Scientist: The target is a bacterial RimJ/RimL family protein N-acetyltransferase: MPICPGEIVTNALRLRRLRKTDTDAFIAMNADLNVMEFFPRPWSPEESKAALARIDQAFDERGFGIYAIEVSGIFGGIVGLSIPSFNAPFTPCVEILWRLTPPSWGKGYATAAAAAVLQTAFQSLPLEEVVSFASRNNVKSIRVMQKIGMRLDPHGDFDHPDVENPTLRPHVLYRISADHLRYM

The starting minibinder is: MLRAEELAKLSGQAQLIYIFYYSRSGKPPSLEEFEKLLELAKNDPAFVKKIKKKYRELGGEDDEDDE

The predicted pose of the binder on its target:
Amino acid sequence: MPICPGEIVTNALRLRRLRKTDTDAFIAMNADLNVMEFFPRPWSPEESKAALARIDQAFDERGFGIYAIEVSGIFGGIVGLSIPSFNAPFTPCVEILWRLTPPSWGKGYATAAAAAVLQTAFQSLPLEEVVSFASRNNVKSIRVMQKIGMRLDPHGDFDHPDVENPTLRPHVLYRISADHLRYM
Amino acid sequence: MLRAEELAKLSGQAQLIYIFYYSRSGKPPSLEEFEKLLELAKNDPAFVKKIKKKYRELGGEDDEDDE
């Protein structure tokens, strides 16, 4: 069975499975209005606990999932792979996503973590492509997509079906192929 | 093509194989192809390598062999 490793170590970061001891930090991150600026609303503790359980289960069932980012022993956010639960012209697919705590911002950690996940994914899984998407206003996440070698799909703009807020609904789509990463 | 809620009902490995086939060819696998790929995945720790090799060998030249 193809699987991603449970841990990825980079120069500055440890990517590991989420743990029960991450629960309070994960709840706090997802309740933060600045972290959740481009989400319809911040998450309740119950939503965060349900997501934590679902992330852990998906990793066991699929052989890939979302990692905790650990910076010097401290929870710094999440990064990983998911299969979108909504239907769009580009689904079904595997997406890459990240979310960092405010103390972890501005240090290149999202870029480093996401690049490591992409490399691992194409090495460990039978994937030809990974996508990422964000509200068109999420300039910071879009810059990370560009820095990890993803390319804008000029025909991939879409309205996220689960987003009612008209300011947030328009999204951009980025893609990276296995062939692109293999030659870098 | 399966909708997201239908895809989610498959095992995680089956979901990954489905997505791999779709991303490569733009079409879902046939039932026979899907069952064959699932069987390889259960019984072969080198499954990822074999799938990638097979699709490199098929790279753009095998559409005429579907007859």
């Amino acid at each position: 069975m193809p699987i991603c490793p449970g841990e990825i170590v980079t120069n500055a970061l440890r990517l590991r499975r989420l743990r029960k001891t991450d629960t309070d930090a994960f709840i706090a991150m997802n309740a933060d209005l600045n972290v959740m600026e481009f989400f319809p609303r911040p998450w309740s503790p119950e939503e965060s606990k349900a997501a934590l359980a679902r992330i852990d289960q998906a990793f066991d069932e699929r052989g890939f999932g979302i990692y905790a980012i650990e910076v010097s022993g401290i929870f710094g956010g999440i990064v990983g792979l998911s299969i979108p639960s909504f239907n769009a012209p580009f689904t079904p697919c595997v997406e890459i996503l990240w979310r960092l705590t405010p103390p972890s911002w501005g240090k290149g950690y999202a870029t480093a973590a996401a690049a490591a996940v992409l490399q691992t994914a194409f090495q460990s899984l039978p994937l030809e492509e990974v996508v990422s998407f964000a509200s068109r206003n999420n300039v910071k996440s879009i810059r990370v997509m560009q820095k990890i070698g993803m390319r804008l799909d000029p025909h991939g703009d879409f309205d996220h079906p689960d987003v009612e807020n008209p300011t947030l609904r328009p999204h951009v789509l980025y893609r990276i192929s296995a062939d692109h990463l293999r030659y870098m | 093509m399966l909708r997201a809620e239908e895809l989610a009902k498959l095992s995680g490995q089956a979901q990954l194989i489905y997505i791999f086939y779709y991303s490569r060819s733009g079409k879902p696998p046939s039932l026979e192809e899907f069952e064959k790929l699932l069987e390889l995945a259960k019984n072969d720790p080198a499954f990822v390598k074999k799938i990638k090799k097979k699709y490199r060998e098929l790279g753009g030249e095998d559409d005429e062999d579907d007859e």

Every structure and outcome here comes from computational prediction, not from an assay.

How does Q15→G, in the binder's second helix, fare?

Colleague: It ranks worse, so the start remains the working design. Neither sequence is placed reliably on the target, so contacts cannot explain the drop. Glycine may loosen the helix.

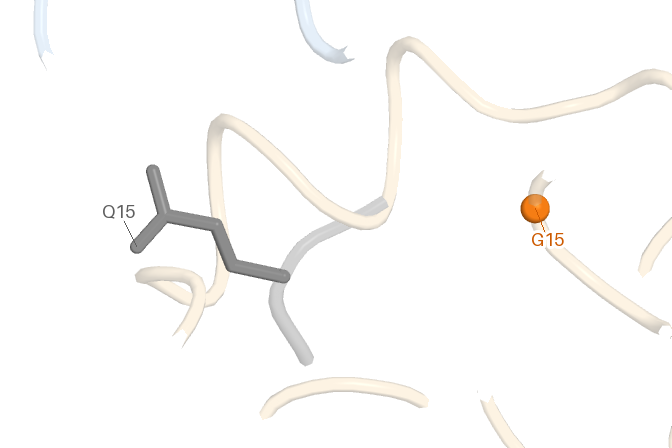
Q15→G, with the old residue gray and the new orange; target residues, blue in close-ups, are too distant to appear here. In every panel, a dashed line is a polar contact in that particular model; a bond that most other predictions lack is treated as absent in the text.

Scientist: What about Y18→R, in the same helix?

Colleague: That mutant also underperforms in silico. An aromatic ring gives way to a flexible, positive side chain, but the binder's placement is still too uncertain to interpret.

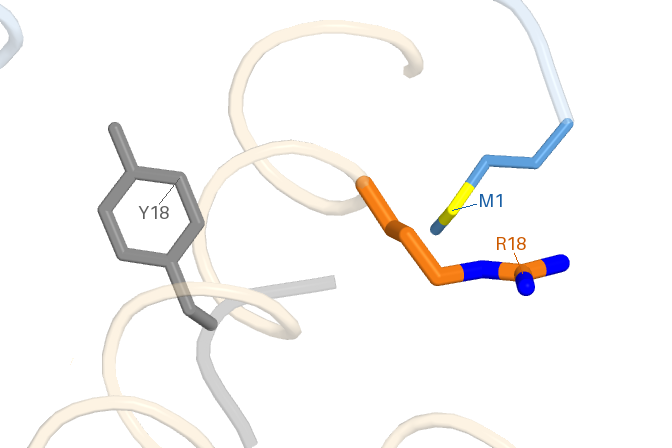
Y18→R, with target M1.

Scientist: And Q15→D?

Colleague: The predicted effect is negative, again without a trustworthy pose. Aspartate, like glycine, suits helices less than glutamine does, which might account for both results.

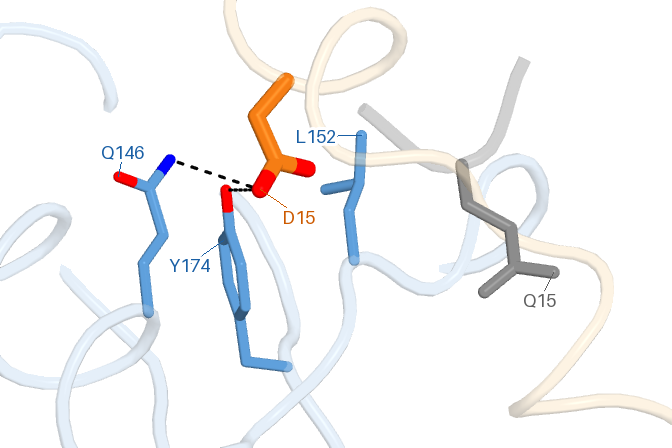
Q15→D, with target Q146, L152 and Y174.

Scientist: What happens with R3→K in the opening loop plus Y22→I in helix 2?

Colleague: The pair ranks better and becomes the working design. The binder now has a credible position, with K3 against target N87 and I22 against target P92. Isoleucine may suit proline's nonpolar ring, but neither edit can be credited separately.

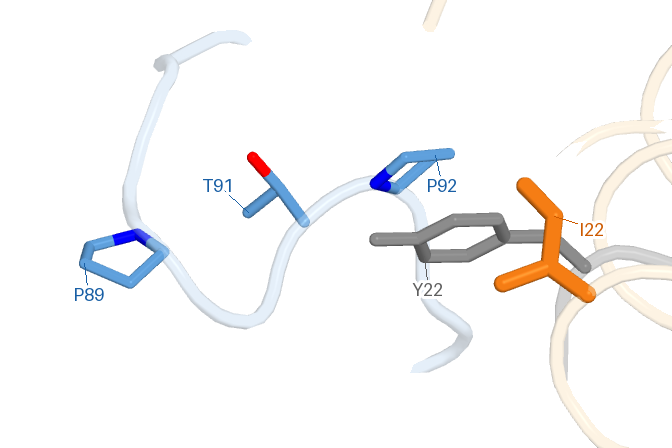
Y22→I, with target P89, T91 and P92.

Scientist: From there, what of K3→Q with E5→D in helix 1?

Colleague: They rank about the same and are not kept. Q3 only grazes target N87, while D5 hydrogen-bonds to target S85 and N87, where E5 made little contact. The pose shifts, and the gains and losses may cancel.

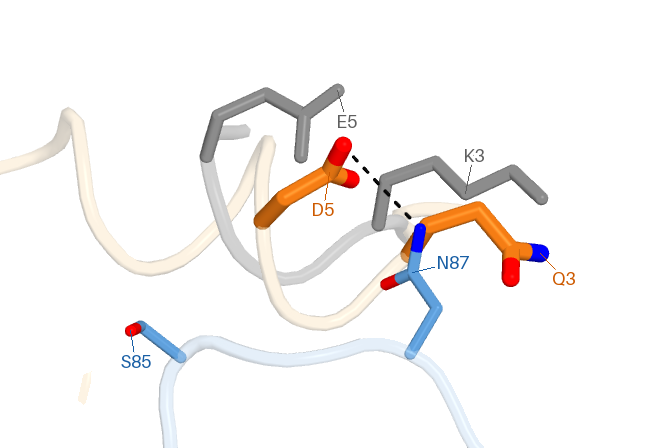
K3→Q and E5→D, with target S85 and N87.

Scientist: How does L16→W do, in helix 2?

Colleague: It underperforms in silico, so leucine stays. L16 rests against target F64, L125 and P126. Tryptophan keeps F64 and P126 but trades L125 for M1, and binder Q15 and I19 lose target I83 and V94, respectively. The bulky ring probably disturbs how the helix sits.

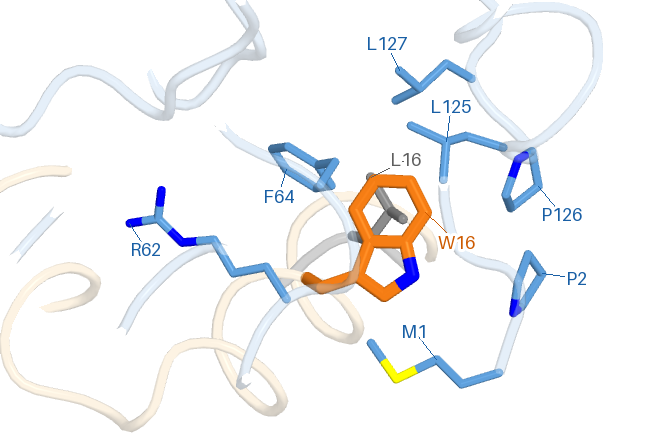
L16→W, with target residues including M1, F64, L125 and P126.

Scientist: And F20→E with R24→K, farther along that helix?

Colleague: This mutant ranks worse and is dropped. K24 preserves arginine's salt bridge to target E128. F20 lay against target P126, L127 and E128, whereas E20 packs against only P126 and brings a negative charge near E128. Lost packing and repulsion are plausible causes, though the edits are not separated.

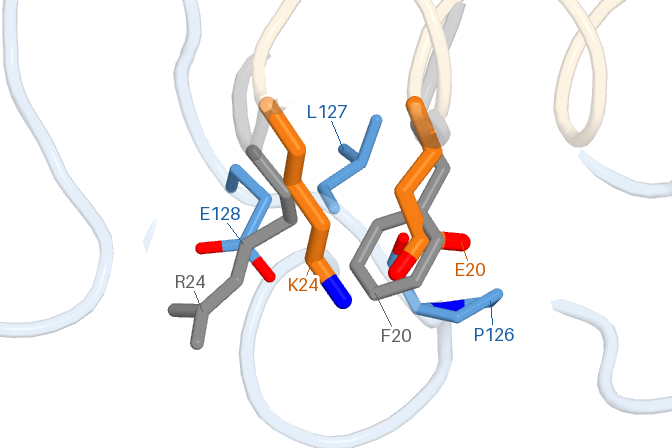
F20→E and R24→K, with target P126, L127 and E128.

Scientist: What does K52→R do in helix 4?

Colleague: The predicted effect is neutral, and lysine stays. Both side chains are positive, and neither makes lasting contact with the target.

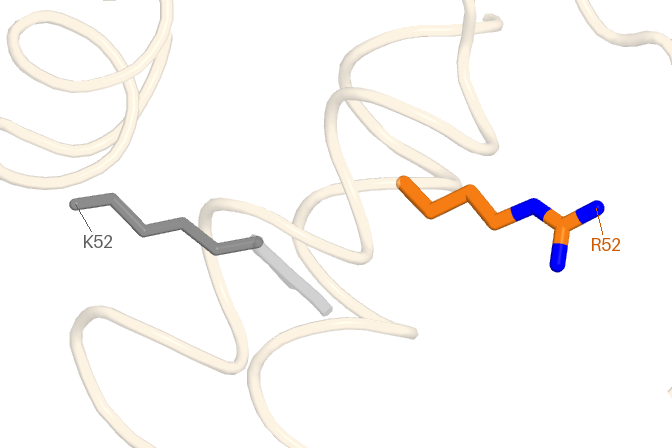
K52→R, with no target residue near enough to draw.

Scientist: What about L16→T?

Colleague: It ranks far better and joins the working design. In place of leucine's contacts with target F64, L125 and P126, threonine touches target M1 and R62 and hydrogen-bonds to the R62 backbone. The pose shifts, and binder E5 gains packing and a backbone hydrogen bond with target N87. A small side chain bearing a hydroxyl seems to let the binder seat more favorably.

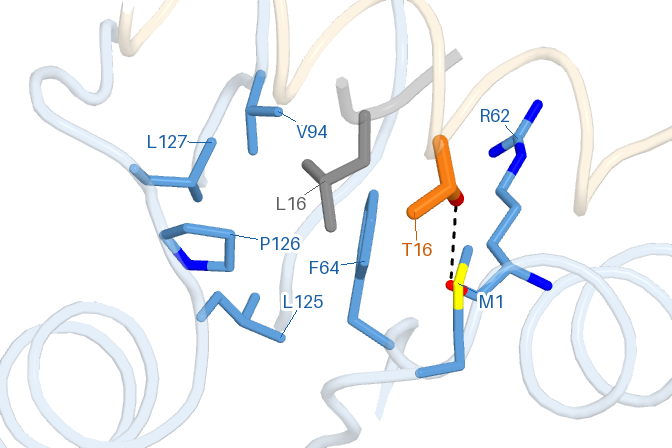
L16→T, with target residues including M1, R62, F64 and L125.

Scientist: And S23→M, in helix 2?

Colleague: It ranks about level, so serine stays. S23 touches target L127 and hydrogen-bonds to the backbone of target E128. Methionine has no hydroxyl and meets target P92 instead. New contacts from binder Y21 to target P126 and binder V48 to target M1 may offset the lost bond.

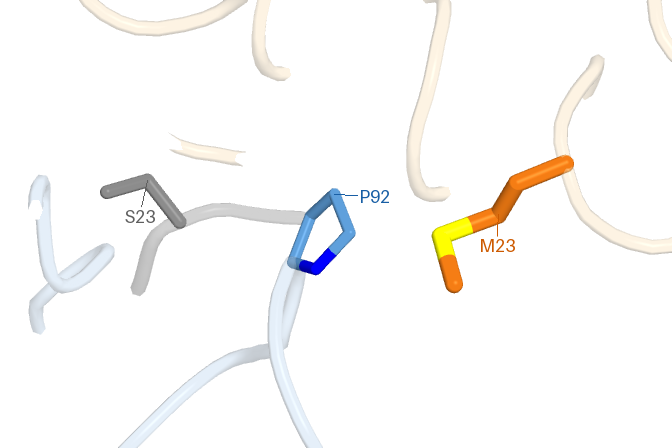
S23→M, with target P92.

Scientist: How do A4→Q in helix 1 and G12→K in helix 2 fare together?

Colleague: The predicted effect is strongly negative, and neither is kept. Position 4 exchanges target P92 for packing along target S85, F86 and N87. K12 touches target E61 and R62 but lacks glycine's backbone hydrogen bond to E61. Binder E5 and Q13 also lose backbone bonds to the target. Either larger side chain could be obstructing a close approach.

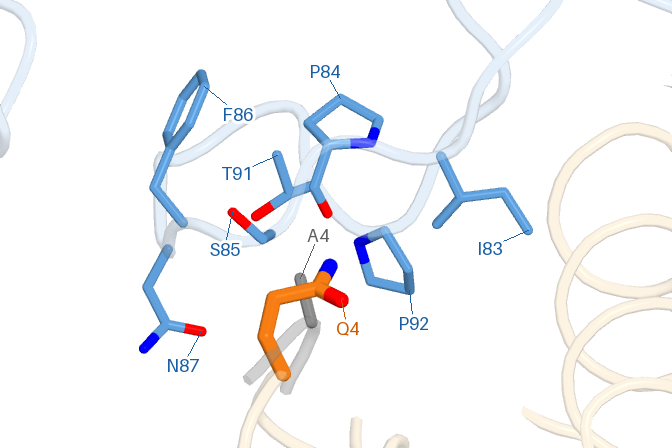
A4→Q, with target residues including S85, F86, N87 and P92.

Scientist: What about L2→F, in the opening loop?

Colleague: The ranking is essentially unchanged, and leucine remains. Both residues merely brush target P92, so the ring appears to add little.

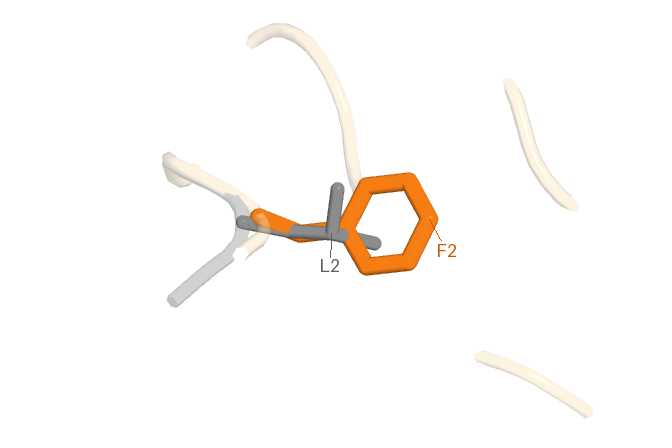
L2→F, with no target residue close enough to show.

Scientist: And I17→T, in helix 2?

Colleague: That mutant underperforms in silico and is set aside. Isoleucine leans on target M1, while the smaller, more polar threonine holds no steady contact. Binder E5 also loses its packing and backbone bond with target N87. Nonpolar contact with the methionine may help position the binder.

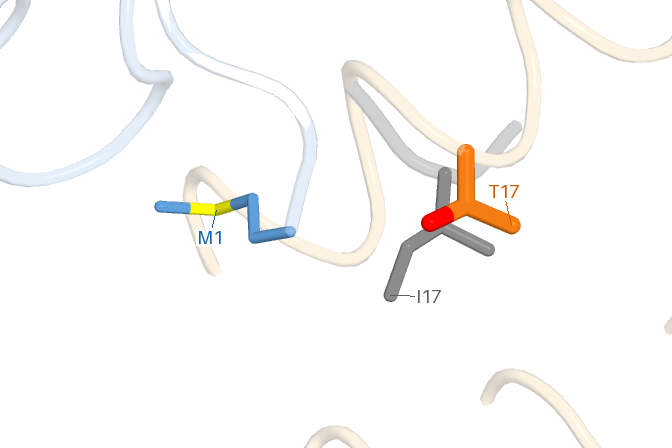
I17→T, with target M1.

Scientist: What happens with E5→D and L7→N, both in helix 1?

Colleague: They rank far worse, so the working design stands. E5 touched target F86 and hydrogen-bonded to N87, and L7 covered target P92. Neither replacement keeps a stable contact, and as the pose shifts, binder K3 and A4 let go of N87 too. E5→D was tolerated alongside K3→Q, which casts suspicion on losing the nonpolar leucine, but that was in a different background.

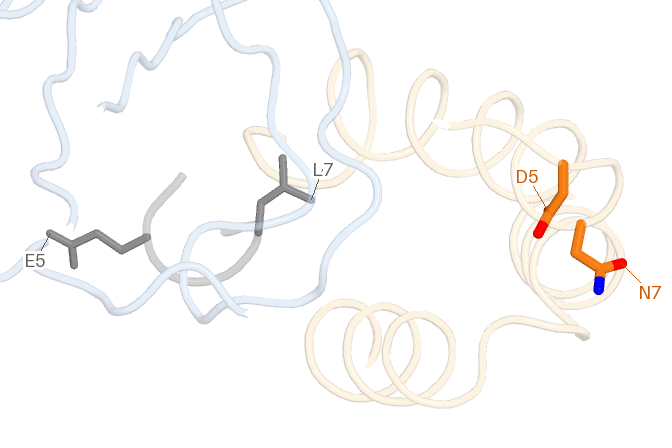
E5→D and L7→N, with no target residue within drawing distance.

Scientist: How does Q15→H compare?

Colleague: It underperforms by a wide margin in silico, and glutamine stays. Q15 hydrogen-bonds to target R62. With histidine the binder adopts a different pose, in which H15 lies against target E128 and E129 and bonds to the E128 backbone. The ring may be unable to reproduce the reach and geometry of glutamine's amide.

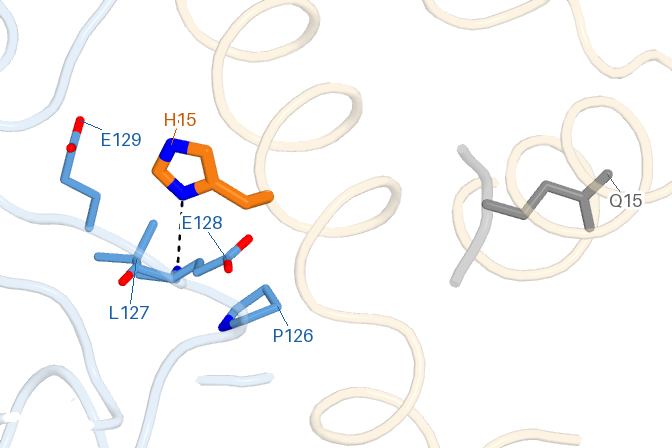
Q15→H, with target P126, L127, E128 and E129.

Scientist: And Q13→I, near the start of helix 2?

Colleague: This mutant outperforms the working design in silico and replaces it. The backbone-to-backbone hydrogen bond with target E61 survives, and isoleucine adds packing against target M1 and E61. Binder F20 also reaches target P2. The gain probably comes from adding nonpolar contact while preserving the backbone bond.

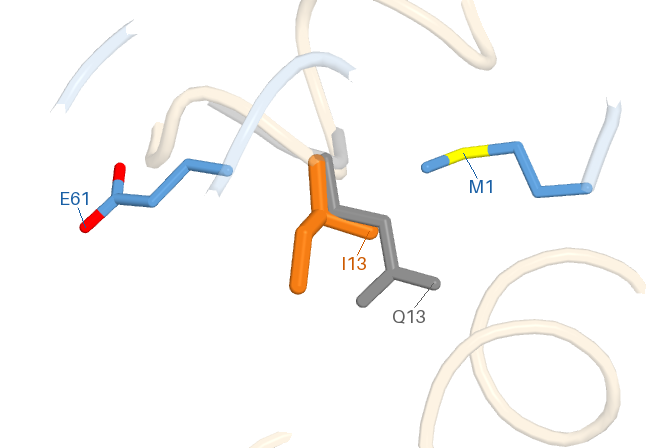
Q13→I, with target M1 and E61.

Scientist: What about L2→Y with E5→K?

Colleague: The predicted effect is large and negative, so both are dropped. Position 2 goes from skimming target P92 to resting on target P2, and K5 loses glutamate's hydrogen bonds and packing with target N87. In the shifted pose, binder T16 leaves target F64 and binder F20 leaves target P2. Lysine's charged side chain cannot accept hydrogen bonds, which may matter, though the tyrosine could contribute.

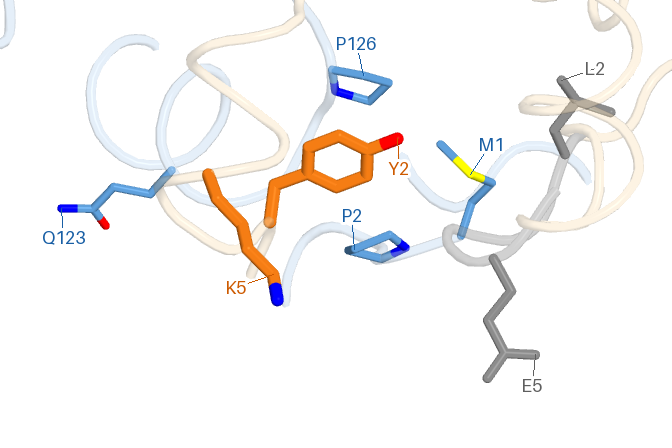
L2→Y and E5→K, with target M1, P2, Q123 and P126.

Scientist: And S11→R, in the loop before helix 2, with T16→Y?

Colleague: That mutant ranks far worse and is not kept. The binder sits differently, with position 11 grazing target E128 instead of E61. T16 nestled among target M1, R62 and F64 and bonded to the R62 backbone, whereas Y16 lies on target P92. Together with the tryptophan result, this suggests that large rings fit poorly here, although the arginine's share is unknown.

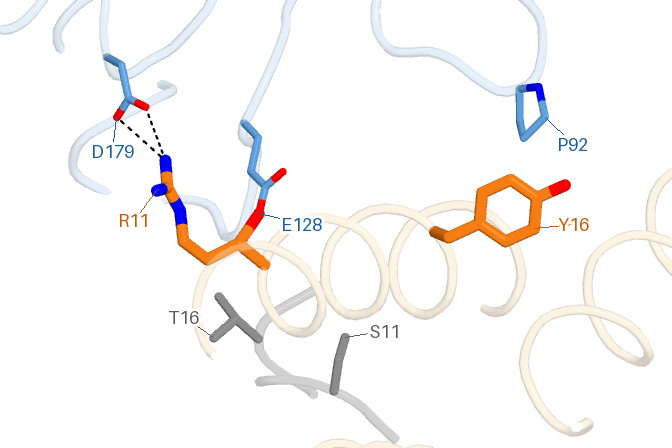
S11→R and T16→Y, with target P92, E128 and D179.

Scientist: Which design ranks best overall?

Colleague: The one carrying R3→K, Q13→I, L16→T and Y22→I. It ranks far better than the start and has a confidently predicted interface: MLKAEELAKLSGIAQTIYIFYISRSGKPPSLEEFEKLLELAKNDPAFVKKIKKKYRELGGEDDEDDE

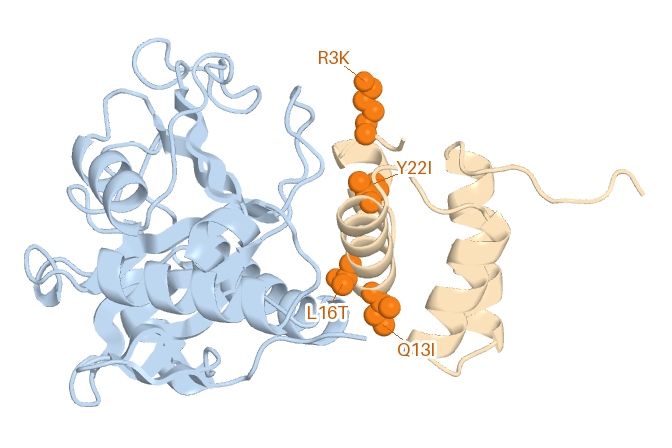
The final complex, with the target pale blue, the binder pale orange and the side chains that differ from the start as orange spheres.

Scientist: What does this target want from a binder?

Colleague: The predictions favor a second helix that combines nonpolar packing with well-placed hydrogen bonds. Binder I13 meets target M1, binder I19 meets target I83 and V94, and the ring of binder F20 covers target P2, F64, L125, P126 and L127. Isoleucine is also preferred to threonine at binder position 17. For polar contacts, they favor a small threonine at 16 and glutamine at 15, both bonding to target R62, while the backbone at 12 and 13 bonds to target E61. Binder S23 bonds to the target backbone at P126 and E128, though methionine is tolerated there.

Near the binder's N-terminus, they favor K3, a small A4 and an acidic E5 against target N87, with A4 and a nonpolar L7 on target P92. They disfavor large rings at binder position 16 and glycine, aspartate or histidine at 15. On the less certain evidence of paired edits, they also disfavor added bulk at 4 and 12, lysine at 5, asparagine at 7, and a negative charge at 20 beside target E128.